# Notebook: fitting a nanobody to a helix-turn-helix domain

The target is a helix-turn-helix domain protein from Flavobacteriaceae, a member of a fold family best known for binding DNA. The binder is a nanobody. The site poses a mixed problem: greasy side chains (target L22, I30, F61, F62) lie beside acidic ones (D19, D21, D29) and polar ones (N20, Q60, S63). A binder has to cover the grease, satisfy the exposed polar groups and avoid crowding negative charge against negative charge.

Nobody has measured binding here; the structures and the outcomes alike are computed by a structure prediction model. Residues are numbered sequentially along each chain, so nanobody positions may differ from standard antibody numbering.

Target sequence: MKSEIQLSVINIIRELRNDNDLSQAGFADIIGVSYGMIGNIESTKFSHKYTIEQLQKATQFFSFPFERLFMSELEASKNKREVIDLLIERIKIYDR

Starting binder, the first parent sequence: EVQLVESGGGLVQAGGSLRLSCVASGITLKNDVLAWYRQPPGNERDWVATINILGEYYADSVKGRFTVSRDNAKNTLYLQMNSLEPEDTATYYCWDMSHKIWGQGTLVTVSS

The predicted pose of the binder on its target:
């Protein structure tokens, strides 16, 4: 099933979607996936997750900092090298 | 005293066109994530189109017929609606995601 980091990322995207009154179908159109895929990704019953490309599209749409999917605001405010190193590590865990 | 005010709605025959405007006061729309939604009679509010600094996004049901744009000098968001169909009948709302503010809505009625 989904890992804790995958669930955390999915919950952030779902909150952004809900804050903007977007249906799962509307959001599927934005990131270019089938209409049922958002439901599968958001469900705890399945192992579906966003690809990194899909996360990039979502964060661009919402004007949300990509690194904030994987770290707190405090962590994201550190120098660029520290942020990049942390991001790489957490993306590896996310993609497992 | 922050407001978004839509205008330009009305009655139009199928195949016709309308241009909706959403004028902001108390905030500046420049660089905001801005969207149009619509609520058909007796139904839920549905997403129509979004504009941000990276581009424009459209629901499949309106692609090729509707165009979202903004005029920063007039602090105004637009929705150009062409080839209107009866199923486009709805109250149209503008949404500023950056400031989390809805407009009051403007009614569009498309007759066959």
């Amino acid at each position: 099933m989904k890992s804790e980091i995958q669930l955390s990322v999915i919950n952030i995207i779902r909150e952004l979607r809900n804050d903007n009154d977007l249906s799962q179908a509307g959001f599927a159109d934005i990131i270019g996936v089938s209409y049922g895929m958002i439901g599968n990704i958001e469900s705890t019953k399945f192992s579906h997750k966003y690809t990194i490309e899909q996360l990039q599209k979502a964060t661009q749409f919402f004007s949300f900092p990509f690194e904030r999917l994987f770290m707190s605001e405090l962590e994201a405010s550190k120098n660029k090298r520290e942020v990049i190193d942390l991001l790489i590590e957490r993306i590896k865990i996310y993609d497992r | 005293e922050v407001q978004l005010v839509e205008s330009g709605g009305g009655l139009v025959q199928a195949g016709g066109s309308l241009r909706l405007s959403c004028v902001a006061s108390g905030i500046t729309l420049k660089n905001d994530v801005l969207a149009w939604y619509r609520q058909p009679p007796g139904n839920e509010r549905d997403w129509v189109a979004t504009i941000n600094i990276l581009g424009e996004y459209y629901a499949d049901s309106v692609k090729g017929r509707f165009t979202v744009s903004r005029d920063n000098a007039k602090n105004t968001l637009y929705l150009q609606m062409n080839s209107l169909e009866p199923e486009d009948t709805a109250t149209y709302y503008c949404w500023d995601m950056s400031h989390k503010i809805w407009g009051q809505g403007t009614l569009v009625t498309v007759s066959s």

## Round 1: T50→G with Y57→L

Both replacements fall in the binder's CDR2, where T50 and Y57 each rest against target F61.

From what the model says, T50→G with Y57→L likely diminishes binding. The parent sequence stays. The pose is too uncertain to read new contacts. A likely reason is lost cover over F61: glycine has no side chain, and leucine has no aromatic ring.

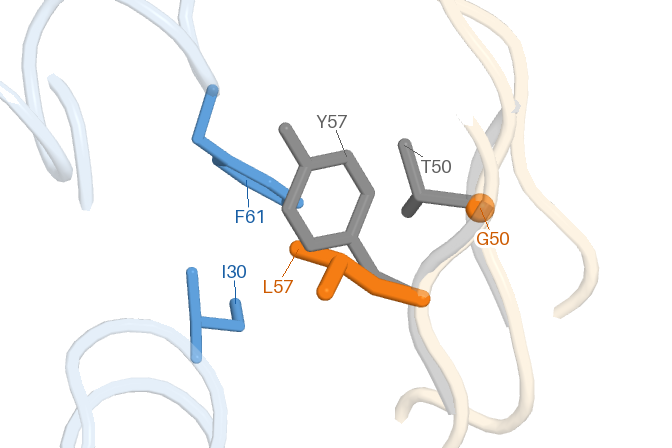
T50→G and Y57→L laid onto the parent's pose, with target I30 and F61; the old side chains are gray, the new ones orange and the target's residues blue. Only one of the repeated predictions is pictured each time, with dashes for its possible hydrogen bonds; the discussion ignores those that don't recur across predictions.

## Round 2: N52→V with L54→I

Two more CDR2 positions change. The side chain of N52 hydrogen-bonds to the backbone of target Q60 and F61, while L54 lies against Q60.

Let's talk about N52→V with L54→I. Together they are predicted to hurt binding to the target, and the parent sequence is kept. No trustworthy new contacts emerge. Valine cannot form asparagine's side-chain hydrogen bonds, which probably matters more than the modest change from leucine to isoleucine.

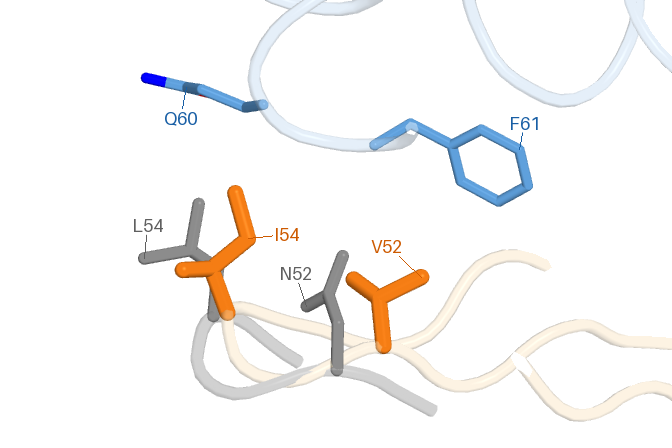
N52→V and L54→I, with target Q60 and F61.

## Round 3: N52→L with Y57→W

N52 again gives up its hydrogen bonds to the Q60 and F61 backbone, this time to leucine. Y57, against F61, becomes the larger aromatic tryptophan.

The pair is likely a setback, by the model's estimate, and is not carried forward. The new interface cannot be read with confidence. Leucine, like valine, cannot replace the lost hydrogen bonds, so that loss is a reasonable suspect, though the two replacements are not separated.

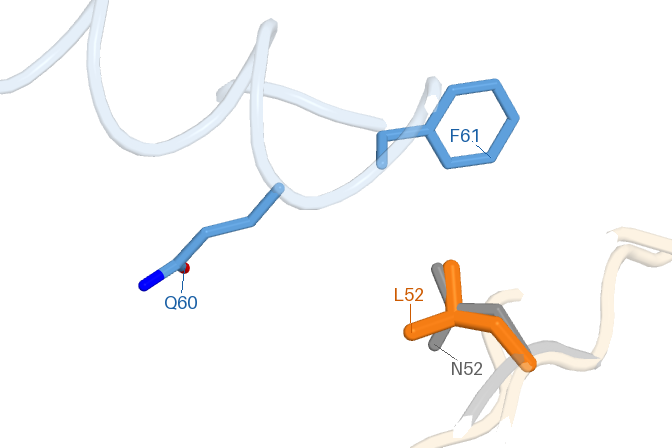
N52→L laid onto the parent's pose, with target Q60 and F61.

## Round 4: V33→L with L54→S

V33, in CDR1, makes only slight contact with target F61, F62 and S63. L54 in CDR2 covers part of Q60.

When V33→L and L54→S are introduced, the modelled complex with the target is weaker. The parent sequence is unchanged. The model does not settle on a pose, so the new contacts are unknown. Serine is smaller than leucine and offers less surface to Q60, which may contribute.

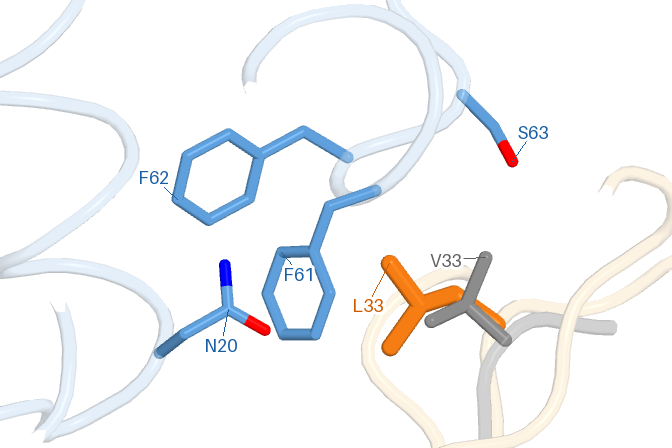
V33→L, with target N20, F61, F62 and S63.

## Round 5: L54→S with Y57→F

Serine returns at position 54, removing leucine from Q60. Beside it, Y57→F keeps the ring that faces F61 but drops the hydroxyl.

From what the model says, L54→S with Y57→F likely diminishes binding, and the parent sequence holds its place. Again, the predicted pose is too unsure to interpret. L54→S is common to this round and the last, so the loss of leucine's surface is a plausible shared cause, not a proven one.

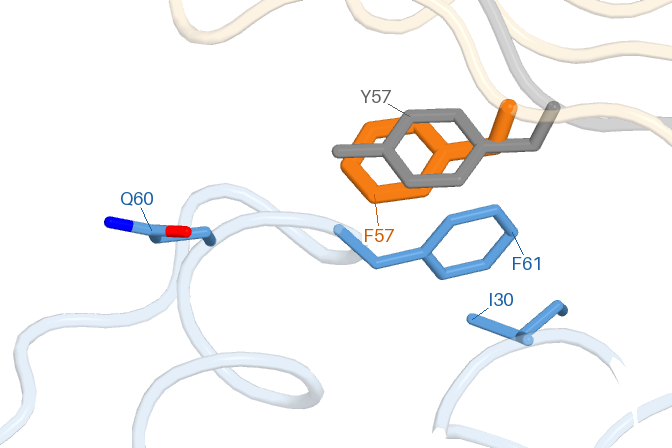
Y57→F, with target I30, Q60 and F61.

## Round 6: T50→W with L54→N

T50, a small residue against F61, becomes a large aromatic one. L54, resting on Q60, becomes a polar asparagine.

Let's talk about T50→W with L54→N. The prediction is that they don't change binding to the target appreciably, so the parent sequence stays. W50 now reaches N20, F61 and F62, and the N54 side chain hydrogen-bonds to the Q60 backbone. The extra contacts bring no predicted net gain, and the contacts alone don't say why.

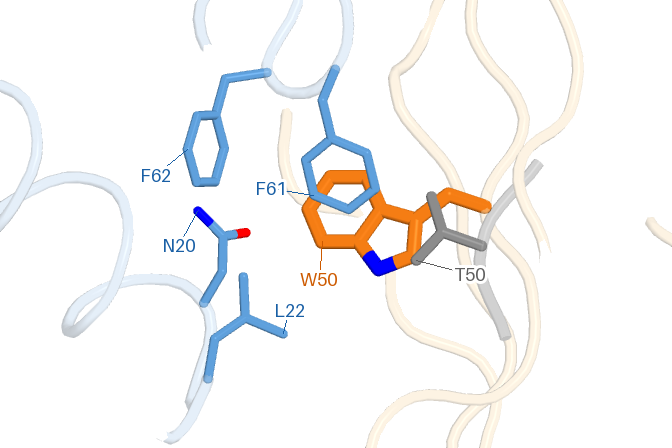
T50→W, with target N20, L22, F61 and F62.

## Round 7: L29→F, V33→P and Y57→W

Two replacements are in CDR1: L29 has no lasting contact with the target, and V33 only grazes F61, F62 and S63. The third puts tryptophan at position 57 in CDR2, where tyrosine sits against F61.

The trio is likely an improvement, and a large one in the model's ranking. All three replacements enter the parent sequence. W57 touches Q60 as well as F61, P33 keeps only a light contact with S63, F29 remains without a stable one, and N52 adds a hydrogen bond to S63. Tryptophan's broader aromatic surface probably helps, but the trio is never split, so the credit is shared.

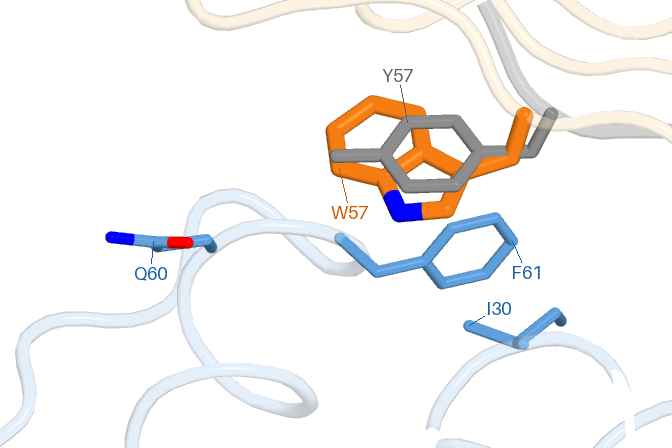
Y57→W, with target I30, Q60 and F61.

## Round 8: T50→I, L54→G and W57→G

Three CDR2 side chains change at once: T50 against F61, L54 against Q60, and W57 against both.

When T50→I, L54→G and W57→G are introduced, the complex with the target is far weaker in the prediction. The parent sequence remains. No dependable contacts can be listed for the variant. Two glycines remove the side chains that cover Q60 and F61, which likely accounts for much of the drop.

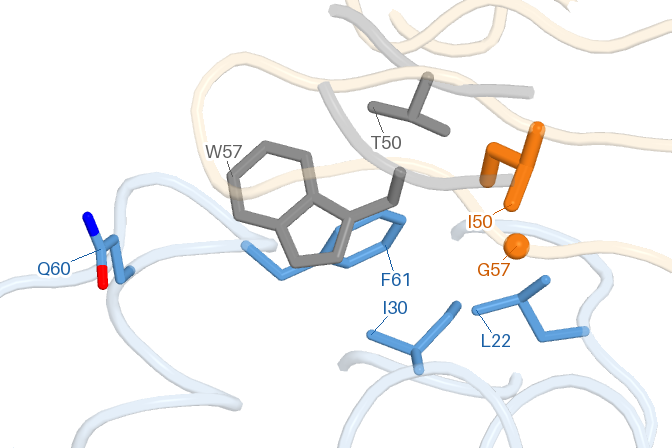
T50→I and W57→G, with target L22, I30, Q60 and F61.

## Round 9: N52→F with L54→K

N52 now hydrogen-bonds to S63 as well as to the backbone of Q60 and F61. It becomes phenylalanine, while L54, on Q60, becomes a charged lysine.

From what the model says, N52→F with L54→K likely diminishes binding, and severely. Neither is kept. The variant's contacts are not resolved. Phenylalanine adds bulk and grease where asparagine supplies hydrogen bonds, a poor exchange if those bonds matter as they appear to.

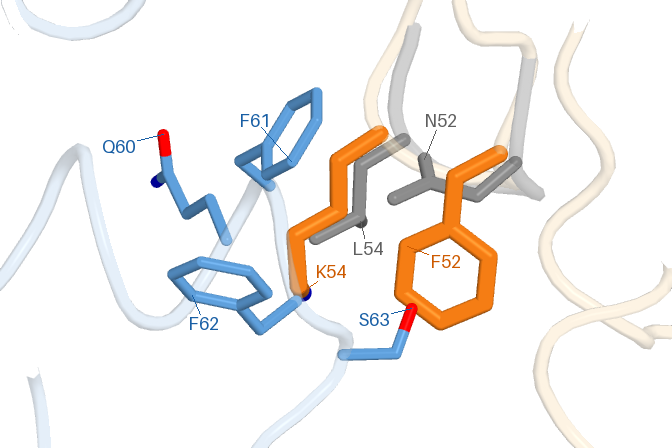
N52→F and L54→K laid onto the parent's pose, with target Q60, F61, F62 and S63.

## Round 10: I53→T with W95→F

I53, in CDR2, has no firm contact with the target. W95, in CDR3, hydrogen-bonds to target N20.

Let's talk about I53→T with W95→F. The pair is predicted to help binding to the target, and both replacements join the parent sequence. F95 gives up the hydrogen bond but still lies against N20. Nearby, W47 gains contact with G26, M97 moves from F62 to F61, and K100 exchanges its salt bridge with D19 for a hydrogen bond to N20. This mix of gains and losses doesn't clearly explain the improvement.

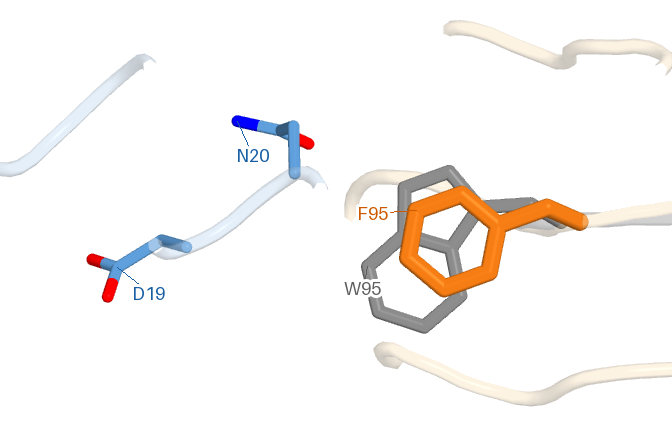
W95→F, with target D19 and N20.

## Round 11: P33→T with E56→L

P33 in CDR1 has only a light touch on S63. E56 in CDR2 has no stable target contact.

P33→T with E56→L is likely an improvement, on the model's evidence, and both are carried forward. T33 now hydrogen-bonds to S63, whereas L56 still contacts nothing consistently. Threonine has a hydroxyl that proline lacks, which suits a polar serine partner. Any separate effect of E56→L is unknown.

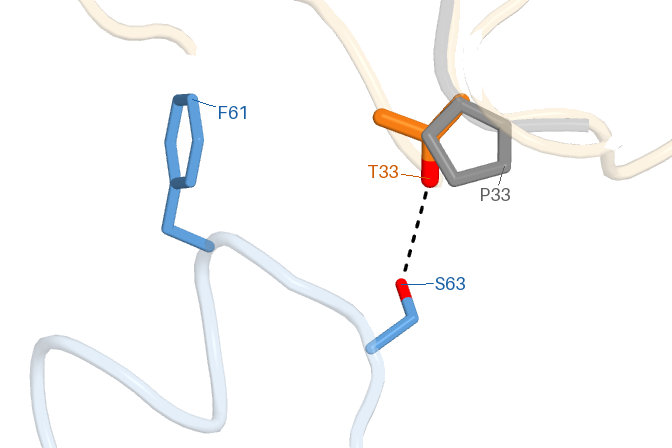
P33→T, with target F61 and S63.

## Round 12: T50→F with W57→M

T50 sits against F61. W57 now spans I30, Q60 and F61.

When T50→F and W57→M are introduced, the complex with the target is much weaker, according to the model. The parent sequence stands. The prediction gives no reliable view of the new interface. Methionine is greasy but lacks tryptophan's broad aromatic surface, a likely part of the loss.

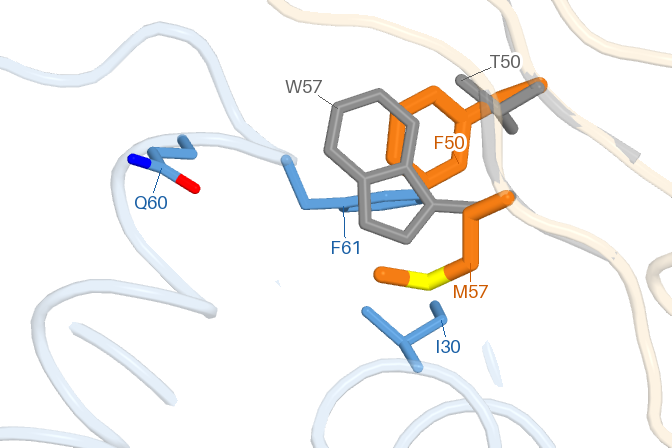
T50→F and W57→M laid onto the parent's pose, with target I30, Q60 and F61.

## Round 13: N52→V, L54→D and Y58→L

N52 holds its hydrogen bonds to S63 and the Q60 and F61 backbone, L54 covers Q60, and Y58 lightly meets D29.

From what the model says, N52→V, L54→D and Y58→L together likely diminish binding by a wide margin. The parent sequence is retained. None of the three new side chains keeps a stable contact. T33 also loses S63, W47 loses F61, and W57 loses Q60. Valine's inability to replace asparagine's hydrogen bonds is one probable cause among three replacements.

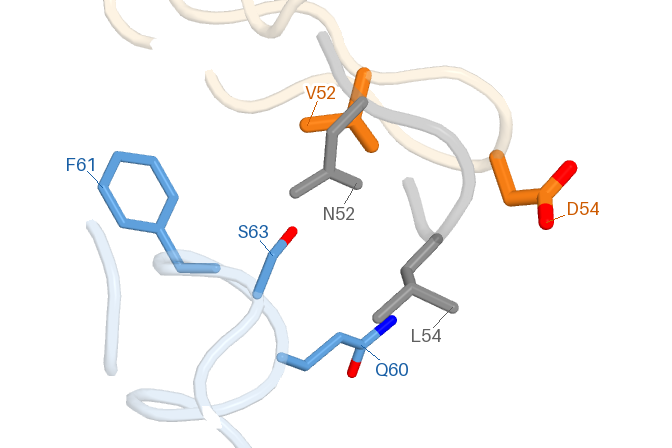
N52→V and L54→D, with target Q60, F61 and S63.

## Round 14: Y58→L with F95→L

Y58, in CDR2, just meets D29. F95, in CDR3, lies against N20.

Let's talk about Y58→L with F95→L. Binding to the target is predicted to suffer badly, so neither is adopted. Neither leucine finds a lasting contact, and K100 also loses its contact with D19. Leucine lacks both tyrosine's hydroxyl and the aromatic ring of either old residue, but this round cannot say which position matters more.

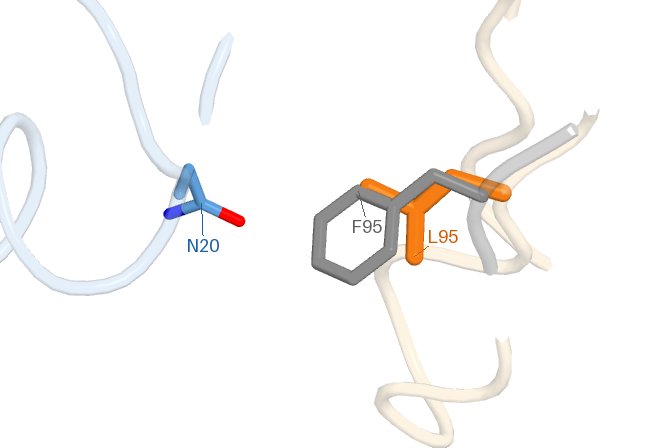
F95→L, with target N20.

## Round 15: L54→Y with F95→L

F95→L appears again, giving up the contact with N20. This time its partner is L54→Y, at the position that covers Q60.

The combination is likely a wash, as the model ranks it, and the parent sequence does not change. Y54 still rests on Q60, while L95 makes no stable contact and K100 again loses D19. Keeping Q60 covered may offset the losses in CDR3. Compared with the previous round, this casts suspicion on Y58→L, though L54→Y could be compensating.

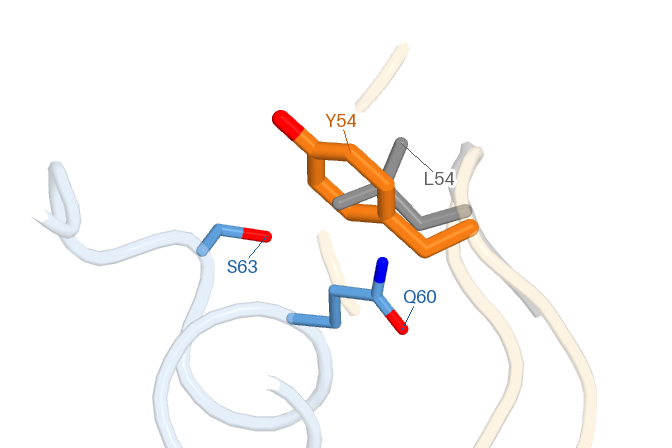
L54→Y, with target Q60 and S63.

## Round 16: T50→D with L54→Q

T50, against F61, becomes a negatively charged aspartate. L54, on Q60, becomes a polar glutamine.

When T50→D and L54→Q are introduced, the complex with the target is expected to be far weaker. The parent sequence remains. The new contacts cannot be read reliably. Placing a charge against greasy F61 is probably unfavorable, though glutamine's share is not isolated.

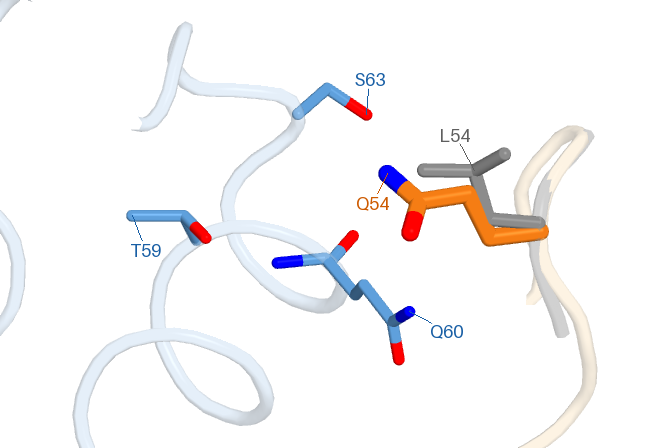
L54→Q laid onto the parent's pose, with target T59, Q60 and S63.

## The resulting design

The best design overall is the parent sequence set in round 11, ranked far better than the start by the model. It carries L29→F, V33→T, I53→T, E56→L, Y57→W and W95→F.

Final binder: EVQLVESGGGLVQAGGSLRLSCVASGITFKNDTLAWYRQPPGNERDWVATINTLGLWYADSVKGRFTVSRDNAKNTLYLQMNSLEPEDTATYYCFDMSHKIWGQGTLVTVSS

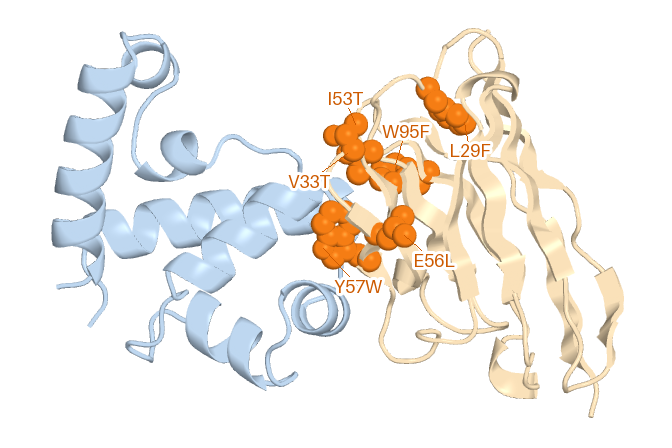
The whole final complex, with the target pale blue, the binder pale orange and the side chains that differ from the start shown as orange spheres.

## What this target wants from a binder

The predictions favor a CDR2 that combines aromatic cover with precise polar contacts. At 57, tryptophan fits best, reaching target I30, Q60 and F61; leucine, glycine and methionine all appear in losing combinations. Tryptophan is not sufficient by itself, since it also appears in a losing pair with N52→L.

Asparagine at 52 looks valuable for its side-chain hydrogen bonds to S63 and the Q60 and F61 backbone. Every greasy substitute tried there loses, always alongside another replacement.

Position 54 needs to keep hold of Q60. Leucine does so, and tyrosine or asparagine is tolerated in the pairs tried; serine, glycine, lysine, aspartate and glutamine appear only in losing sets. At 50, threonine is a safe choice against F61. Tryptophan is tolerated in one pair, while aspartate is best avoided.

Threonine at 33 suits S63. At 95, phenylalanine does well against N20, and leucine's effect depends on its partner. Tyrosine at 58 is worth keeping, with some doubt.

Around this center, binder R45 forms a salt bridge with target D21, and K100 sits against D19. Positive charge therefore suits the acidic edge, while extra negative charge there is a risk. Binder D60 is already close to D29, although its backbone also hydrogen-bonds to that residue.